Designing an antibody Fv against a coiled coil domain-containing protein

The target, a coiled coil domain-containing protein from Candidatus Accumulibacter aalborgensis: MSTRRDEYIEKMKLQLDDVNAKMSALEAKAQEAKAGAHEKYQAEMAKLREQSQLAIAKLDELRAAGEDSWETMVAEMEKLRDAFIRSFHYFKSQI

The starting Fv, with heavy and light chains each numbered sequentially: VH: EVQLVESGGGLVQPGGSLRLSCAASGFDFDDYLMHWVRQAPGKGLEWVASILAYFTFTYYADSVKGRFTISADTSKNTAYLQMNSLRAEDTAVYYCARGGDPYSEDSAFDYWGQGTLVTVSS VL: DIQMTQSPSSLSASVGDRVTITCRASQSIGNYLAWYQQKPGKAPKLLIYSASSLQSGVPSRFSGSRSGTDFTLTISSLQPEDFATYYCQQTGLTFDTPLTFGQGTKVEIK

The two are predicted to dock like this:
């Protein structure tokens, strides 16, 4: 059980790191491509960064979770990861 | 139009390997989950593996973990299934399918390929 | 793991009949459920997604519904082209939750 928990946490960390790396590359592209749309892209980038921080914070909470709360916190973790990825996909489609 | 074309099936001995390909066209490959589903002769559908190609997130059924590897080449709009240590029970028609947005409520498999037959026999 | 149990395994029906197929999830899956139709030698075709939403191009005689963990596919008036095997599928994707199909329901001509 702890080994499965550690494997889940490590896989989730790798997934979030990958999205964050791609987010940083996409933000750089957005700054170069659309000077006239600057305010719109700033608002969408801020939302995306907020989703990233919520997911990272939840992963840290999950590392400290007790046995009784694990399944509930995994469900919350997956919702936050999914929201982060959905926000990323939306932002990517705008630029 | 959306098209998925599987290839690479064939006859192989137990313990052998095959690599299946799923060439996709008509949509942005990066934006979708891609899946492999198999169907043994006269049997039901069994999910095998999935990939979200843009992020290289991968998912496997327990029955194939450690033996099969899903991958993608986004520059070619192609998903792959590397099948190693094949067993008789892996004999099936292998379909690739497109999922919807992985994080929406409409994430069902809306387009399927024609399937490619893999036969694992002595 | 989530198990999907379909019933019946097979049924015989006549053109014009109302046909009902059920699928039960072993635990809550929300609305993450799809229904597929498959004819011999062909790939499956999506009928219903998100438990009750009709896929584009699918006739309105097909409908899906949910009550808790019980899901139903209904064909209000069976047509000759509807003789096929039907599968439900749990469509959620998580580390511990595989994309599980039911075993299928074969609908045959009486």
């Amino acid at each position: 059980m702890s080994t499965r928990r550690d494997e889940y946490i490590e896989k989730m960390k790798l997934q979030l790191d990958d999205v964050n790396a791609k987010m940083s590359a996409l933000e750089a592209k957005a700054q170069e491509a659309k000077a006239g749309a600057h305010e719109k892209y700033q608002a969408e980038m801020a939302k995306l960064r907020e989703q990233s921080q919520l997911a990272i914070a939840k992963l840290d909470e999950l590392r400290a979770a007790g046995e009784d709360s694990w399944e509930t916190m995994v469900a919350e973790m997956e919702k936050l990861r999914d929201a982060f990825i959905r926000s990323f996909h939306y932002f990517k489609s705008q630029i | 139009e959306v098209q998925l074309v599987e290839s690479g099936g064939g006859l192989v001995q137990p313990g052998g390997s095959l690599r299946l390909s799923c060439a996709a066209s008509g949509f942005d490959f990066d934006d979708y989950l891609m899946h492999w589903v198999r169907q043994a002769p006269g049997k039901g559908l069994e999910w095998v593996a999935s990939i979200l190609a843009y992020f290289t997130f991968t998912y496997y059924a327990d029955s194939v973990k450690g033996r099969f590897t899903i991958s993608a080449d986004t520059s070619k709009n192609t998903a792959y299934l590397q099948m190693n240590s094949l067993r008789a029970e892996d004999t099936a028609v292998y379909y690739c399918a497109r999922g919807g947005d992985p994080y929406s409520e409409d994430s069902a498999f809306d387009y399927w390929g024609q399937g490619t037959l893999v036969t694992v026999s002595s | 793991d989530i198990q999907m149990t379909q019933s019946p395994s097979s049924l015989s029906a006549s053109v014009g009949d109302r046909v009902t197929i059920t699928c039960r999830a072993s635990q809550s899956i929300g609305n993450y459920l799809a229904w597929y139709q498959q004819k011999p030698g062909k790939a499956p075709k999506l009928l219903i997604y998100s438990a009750s939403s009709l896929q584009s191009g699918v006739p309105s005689r097909f409908s899906g519904s949910r009550s808790g963990t019980d899901f139903t596919l209904t064909i209000s008036s069976l047509q000759p082209e509807d003789f096929a095997t039907y599968y439900c599928q749990q469509t959620g994707l998580t580390f511990d939750t595989p994309l599980t199909f039911g075993q299928g329901t074969k609908v045959e001509i009486k």

Every structure here, and every gain, loss or tie in affinity, is a computed estimate rather than a measurement.

1. Problem: What does heavy Asp31→Gly + heavy Tyr103→Ala do to the starting design? Asp31 hydrogen-bonds to target His89 and forms a salt bridge with target Lys92, while Tyr103 rests on target Ile85. Solution: The predicted effect is strongly negative, and the variant cannot be placed reliably. Losing a charge pair and an aromatic ring together probably removes too much of the interface.

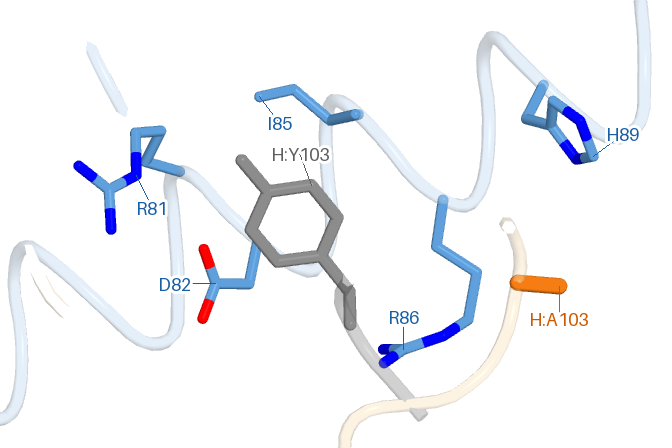
Heavy Tyr103→Ala near target Ile85, Arg86 and His89, with the old side chain gray, the new one orange and the target blue. These views use one predicted model apiece and draw its polar contacts as dashes; the description keeps to bonds found in a majority of the models.

2. Problem: How does heavy Asp30→Leu + heavy Tyr103→Asp fare? Asp30 only grazes target Lys92, and Tyr103 covers target Ile85. Solution: This is a much poorer predicted binder, with an uncertain position on the target. A carboxylate is plausibly a bad neighbor for the nonpolar Ile85, though the other swap may contribute.

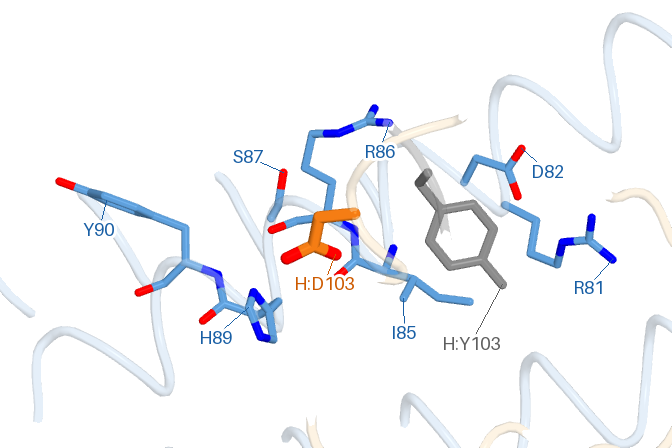
Heavy Tyr103→Asp, overlaid on the earlier pose, near target Asp82, Ile85 and Arg86.

3. Problem: What follows from heavy Phe55→Tyr + heavy Tyr103→Leu + light Phe95→Leu? Phe55 nestles among target Asp18, Val19, Lys22 and Phe88, Tyr103 meets target Ile85, and Phe95 lies against target Tyr8 and Lys11. Solution: The modelled interaction gets far weaker, and no dependable pose emerges. Burying a hydroxyl at heavy 55 may be costly, and both leucines lack the flat faces of the rings they replace.

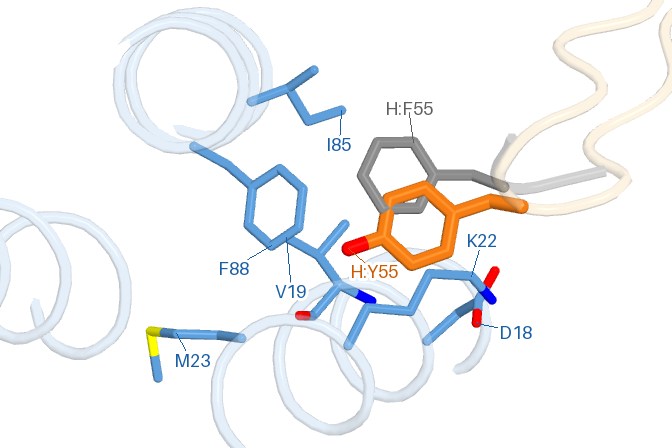
Heavy Phe55→Tyr, overlaid on the earlier pose, among target Asp18, Val19, Lys22 and Phe88.

4. Problem: What happens with heavy Asp28→Glu + heavy Phe55→Lys? Asp28 brushes target Lys92, while Phe55 contacts target Asp18, Val19, Lys22 and Phe88. Solution: The pair is expected to reduce affinity sharply, leaving the binding mode unresolved. Lysine is the likelier cause: although it could pair with Asp18, it brings a positive charge beside Lys22 and a nonpolar patch.

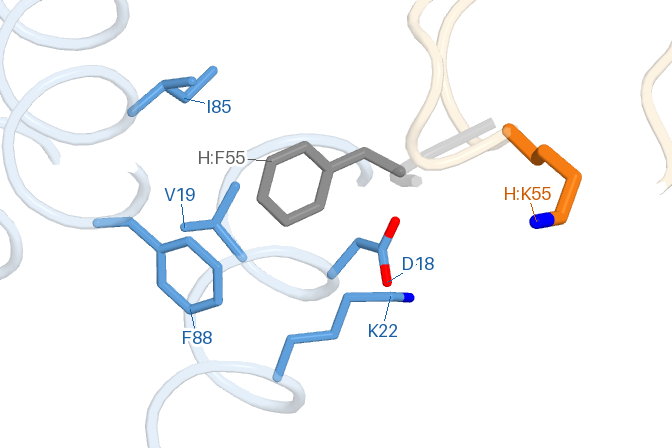
Heavy Phe55→Lys, overlaid on the earlier pose, near target Asp18, Val19, Lys22 and Phe88.

5. Problem: How does heavy Tyr54→Val + heavy Ser104→Leu compare? Tyr54 spans target Lys22, Phe88 and Lys92, whereas Ser104 has no lasting contact. Solution: The variant is a poorer predicted binder, and its placement is unreliable. Valine is probably too short to replace a ring that reaches a phenylalanine and two lysines, but the leucine's role is unknown.

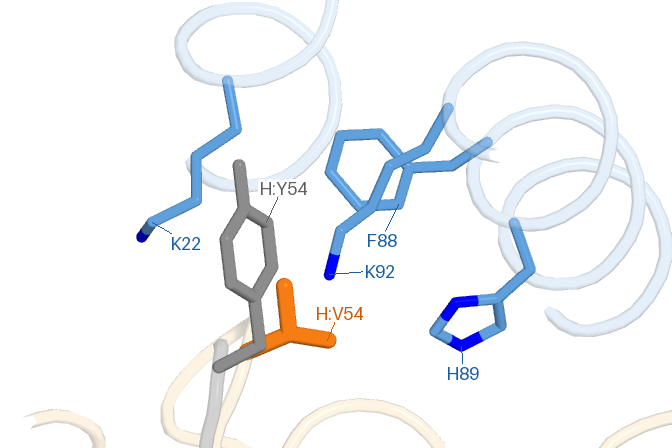
Heavy Tyr54→Val beside target Lys22, Phe88 and Lys92.

6. Problem: What is the effect of heavy Asp31→Leu + light Thr94→Ile? Asp31 makes polar bonds to target His89 and Lys92, and Thr94 sits against target Glu78. Solution: The modelled interaction weakens greatly, with no trustworthy pose. Both swaps put hydrocarbon beside charged target residues. As in variant 1, the lost salt bridge to Lys92 may matter.

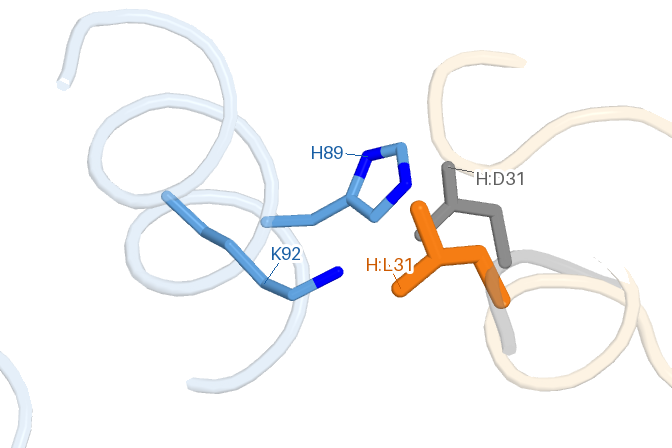
Heavy Asp31→Leu, overlaid on the earlier pose, near target His89 and Lys92.

7. Problem: What comes of heavy Tyr54→Phe + heavy Tyr103→Arg + light Asp96→Ser? Tyr54 contacts target Lys22, Phe88 and Lys92, Tyr103 touches target Ile85, and Asp96 pairs with target Arg4. Solution: The combination is expected to enhance affinity, and this variant becomes the working design. Phe54 keeps the same partners. Arg103 lies along target His89 and Tyr90 and hydrogen-bonds to target Ser93, while Ser96 hydrogen-bonds to target Glu78. Light Phe95 leaves target Tyr8 and gains target Asp82 and Ile85. A better fit along this helix may explain the gain, which cannot be assigned to one swap.

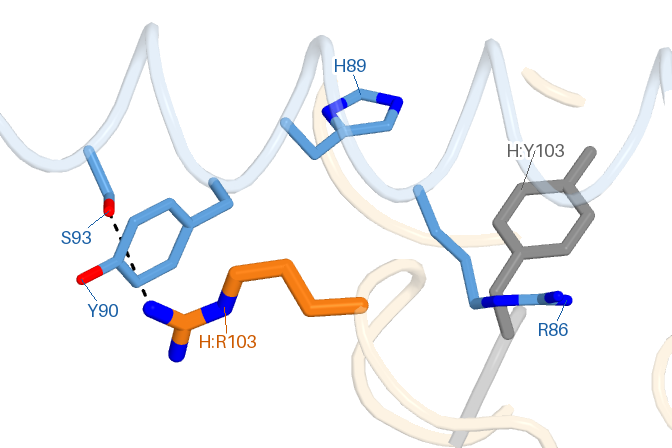
Heavy Tyr103→Arg, with the old binder overlaid on the new pose, near target His89, Tyr90 and Ser93.

8. Problem: How does the working design respond to heavy Leu52→Phe + heavy Phe54→Tyr + light Thr94→Ile? Leu52 lightly touches target Ile85 and His89, Phe54 contacts target Lys22, Phe88 and Lys92, and Thr94 skims target Asp82. Solution: The predicted effect is heavily negative, and the pose becomes uncertain. Tyr54 was compatible with the starting pose, so crowding by Phe52 or the loss of the Thr94 hydroxyl seems more likely responsible.

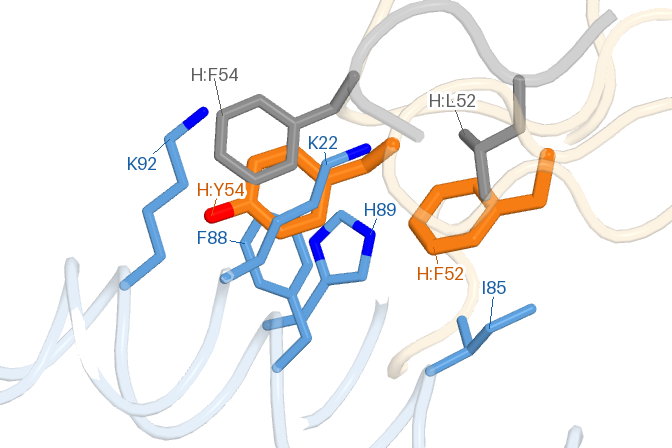
Heavy Leu52→Phe + heavy Phe54→Tyr near target Ile85, Phe88, His89 and Lys92.

9. Problem: What results from heavy Phe55→Val + heavy Arg103→Gln + light Thr94→Tyr? Phe55 contacts target Val19, Lys22 and Phe88. Arg103 runs past target His89 and Tyr90 to bond with Ser93, and Thr94 is just within reach of target Asp82. Solution: A far poorer predicted binder results, without a credible pose. Valine may leave the Phe55 site underfilled, suggesting that nonpolar character alone is insufficient, although the other swaps could share the blame.

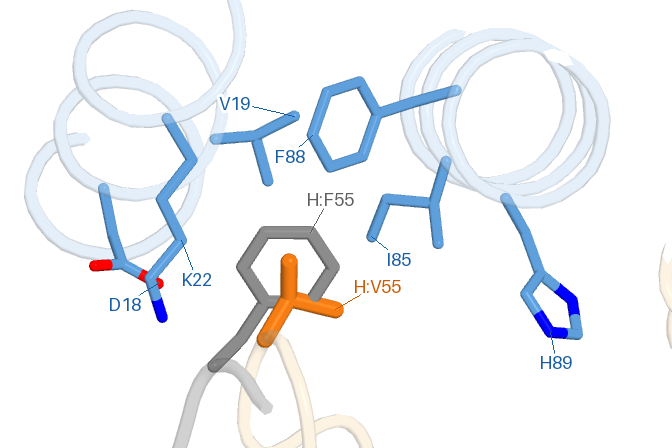
Heavy Phe55→Val among target Val19, Lys22 and Phe88.

10. Problem: What does heavy Phe57→Ile + heavy Pro102→Tyr + heavy Arg103→Ser change? Phe57 covers target Gln15, Val19 and Ile85. Pro102 touches target His89, as does Arg103, which also reaches target Tyr90 and Ser93. Solution: The modelled interaction gets weaker. Ile57 exchanges Val19 for target Arg81, Ser103 keeps His89 and Tyr90 but misses Ser93, and heavy Phe54 loses target Lys92. Tyr102 adds contact with Ile85 and a backbone hydrogen bond to target Arg86, and heavy Tyr59 bonds to target Asp82. These gains apparently fail to offset the losses.

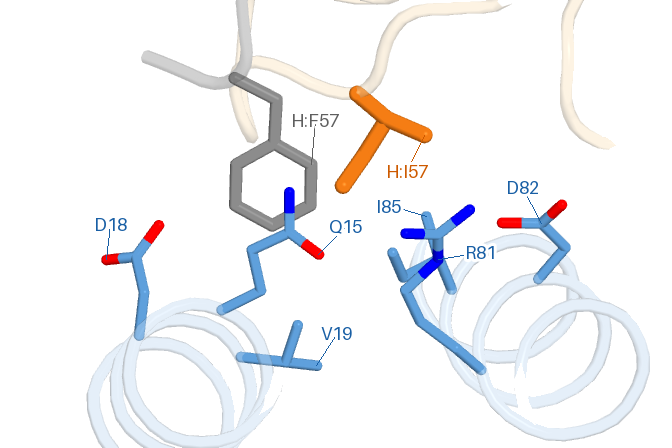
Heavy Phe57→Ile near target Gln15, Val19, Arg81 and Ile85.

11. Problem: Where does heavy Phe55→Arg + heavy Phe57→Leu lead? Phe55 lies against target Val19, Lys22 and Phe88, and Phe57 against target Gln15, Val19 and Ile85. Solution: These swaps are expected to reduce affinity greatly, and no reliable arrangement is found. Two rings that share Val19 disappear and a positive charge arrives near Lys22, probably disrupting the nonpolar core of the interface.

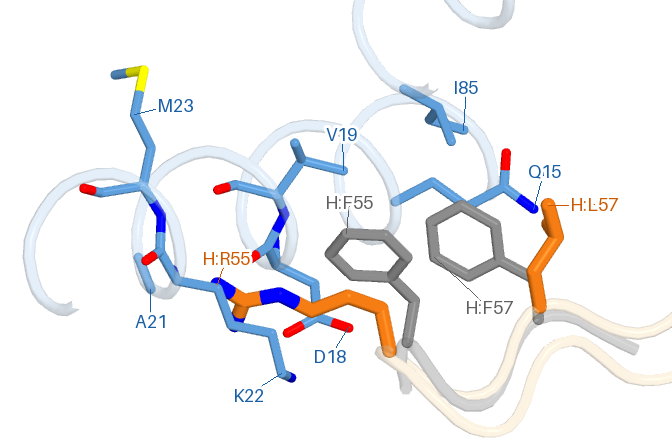
Heavy Phe55→Arg + heavy Phe57→Leu, overlaid on the earlier pose, near target Gln15, Val19, Lys22 and Ile85.

12. Problem: How does heavy Ser104→Gly + light Phe95→Pro + light Ser96→Asn turn out? Ser104 grazes target Arg86, Phe95 rests on target Asp82 and Ile85, and Ser96 hydrogen-bonds to target Glu78. Solution: The predicted effect is markedly negative. Gly104 has no steady partner, Pro95 lies by target Tyr8 and Lys11, and Asn96 merely brushes Tyr8. The light loop seems to lose its hold on the helix carrying Ile85, and a new salt bridge from heavy Asp30 to target Lys92 does not compensate.

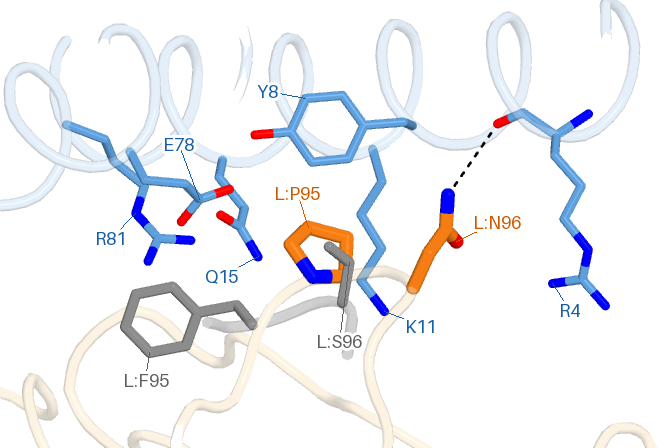
Light Phe95→Pro + light Ser96→Asn, with the old binder overlaid on the new pose, near target Tyr8, Lys11 and Glu78.

13. Problem: What should we expect of heavy Asp101→Ala + heavy Pro102→Val? Asp101 has no consistent target contact, and Pro102 leans on target His89. Solution: This is a better predicted binder and becomes the working design. Ala101 remains out of contact. Val102 keeps His89, and both it and heavy Ser104 gain backbone hydrogen bonds to target Arg86, while heavy Glu105 loses its salt bridge there. Heavy Phe54 adds His89, and heavy Phe57 adds target Asp18. Removing proline may let the loop settle differently, but Tyr102 also made that backbone bond, so the bond alone does not ensure a gain.

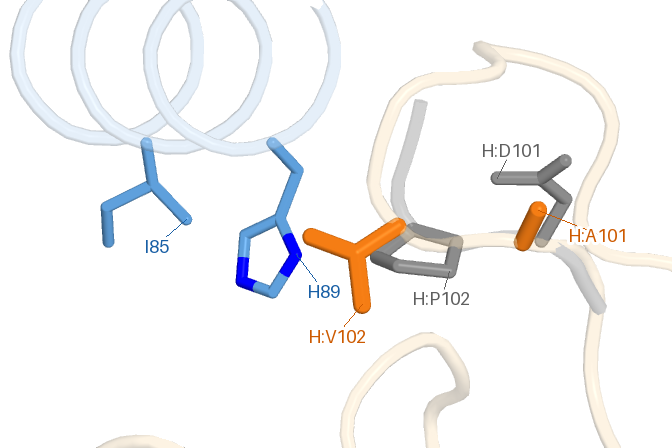
Heavy Asp101→Ala + heavy Pro102→Val near target Ile85 and His89.

14. Problem: What happens with heavy Thr56→Ser + heavy Ser107→Arg, where neither original residue touches the target steadily? Solution: The modelled interaction gets stronger, so both swaps join the working design. Ser56 still has no partner, and Arg107 sits near target Arg86, a normally unfavorable meeting of like charges. Heavy Glu105 regains its salt bridge to Arg86 as heavy Ser104 loses its backbone bond. The restored bridge may help, but the contacts do not clearly explain the result.

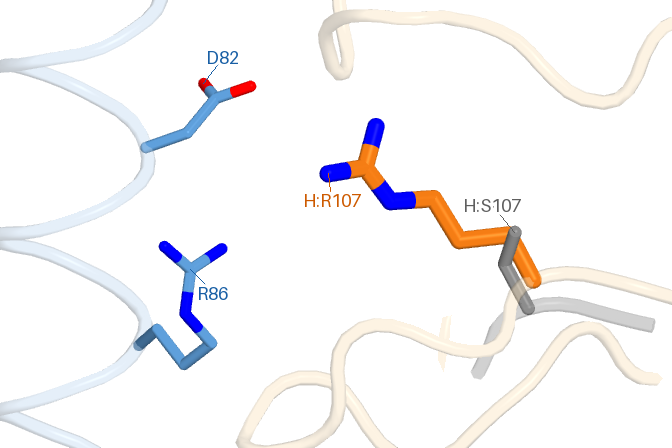
Heavy Ser107→Arg near target Asp82 and Arg86.

15. Problem: How does light Leu93→Phe + light Thr94→Met + light Ser96→Thr compare? Leu93 skims target Asp82, Thr94 now touches and hydrogen-bonds to target Glu78, and Ser96 now bonds to target Arg81. Solution: The trio is expected to reduce affinity. Phe93 meets Asp82, Met94 contacts Asp82 and target Ile85 with a backbone bond to Arg81, and Thr96 rests on Glu78. However, light Phe95 and heavy Leu52 both lose Ile85, and Phe95 loses its backbone bond to Asp82. The bulkier loop probably displaces better-fitting contacts.

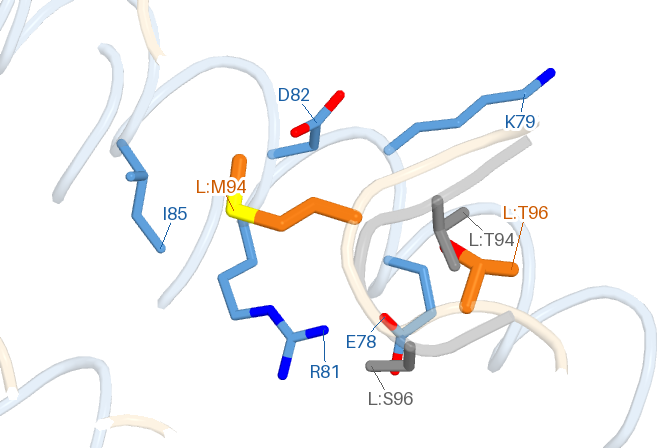
Light Thr94→Met + light Ser96→Thr near target Glu78, Arg81, Asp82 and Ile85.

16. Problem: What is the effect of heavy Tyr59→Thr + heavy Arg103→Tyr? Tyr59 lightly touches target Gln15 and Arg81, and Arg103 lies along target His89, Tyr90 and Ser93. Solution: Predicted affinity is essentially unchanged, so the working design stays. Thr59 loses contact, and Tyr103 keeps His89 and Tyr90 but not Ser93. Heavy Asp31 gains a hydrogen bond to His89, which heavy Phe55 now also touches. Either large side chain seems able to cover this surface.

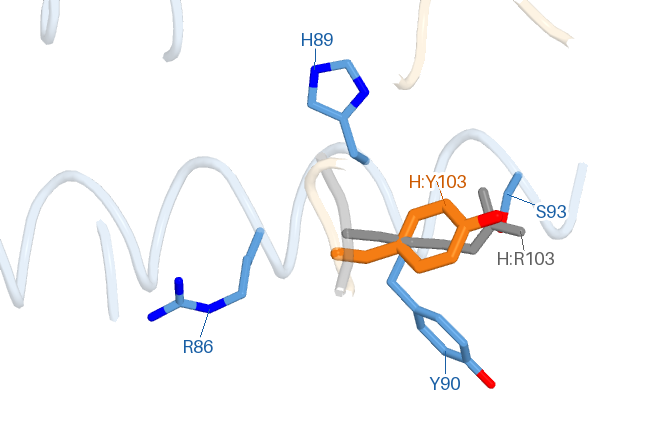
Heavy Arg103→Tyr near target His89, Tyr90 and Ser93.

The best design overall is variant 14, a far better predicted binder than the start, with a confidently modelled interface. It carries heavy Tyr54→Phe + Thr56→Ser + Asp101→Ala + Pro102→Val + Tyr103→Arg + Ser107→Arg, together with light Asp96→Ser.

Its sequence: VH: EVQLVESGGGLVQPGGSLRLSCAASGFDFDDYLMHWVRQAPGKGLEWVASILAFFSFTYYADSVKGRFTISADTSKNTAYLQMNSLRAEDTAVYYCARGGAVRSEDRAFDYWGQGTLVTVSS VL: DIQMTQSPSSLSASVGDRVTITCRASQSIGNYLAWYQQKPGKAPKLLIYSASSLQSGVPSRFSGSRSGTDFTLTISSLQPEDFATYYCQQTGLTFSTPLTFGQGTKVEIK

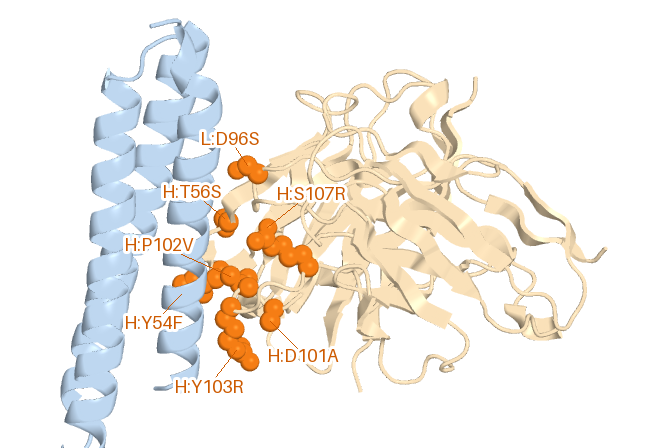
The final complex, with the target pale blue, the binder pale orange and the side chains that differ from the start as orange spheres.

What does this target want from a binder? Because swaps always came in groups, each preference is an inference. The predictions favor an aromatic core of heavy Phe54, Phe55 and Phe57 over target Val19, Lys22, Ile85 and Phe88, with heavy Leu52 and light Phe95 also covering Ile85. They favor valine at heavy 102 beside target His89, and arginine or tyrosine at heavy 103 along target His89 and Tyr90.

Around that core, the predictions favor acidic heavy Asp31 and Glu105 facing target Lys92 and Arg86, and small hydroxyl side chains, light Thr94 and Ser96, facing target Glu78 and Arg81. They disfavor replacing heavy Phe55, even with tyrosine, trading the core rings for smaller or charged residues, removing the charge at heavy 31, and putting larger hydrophobic side chains at light 94.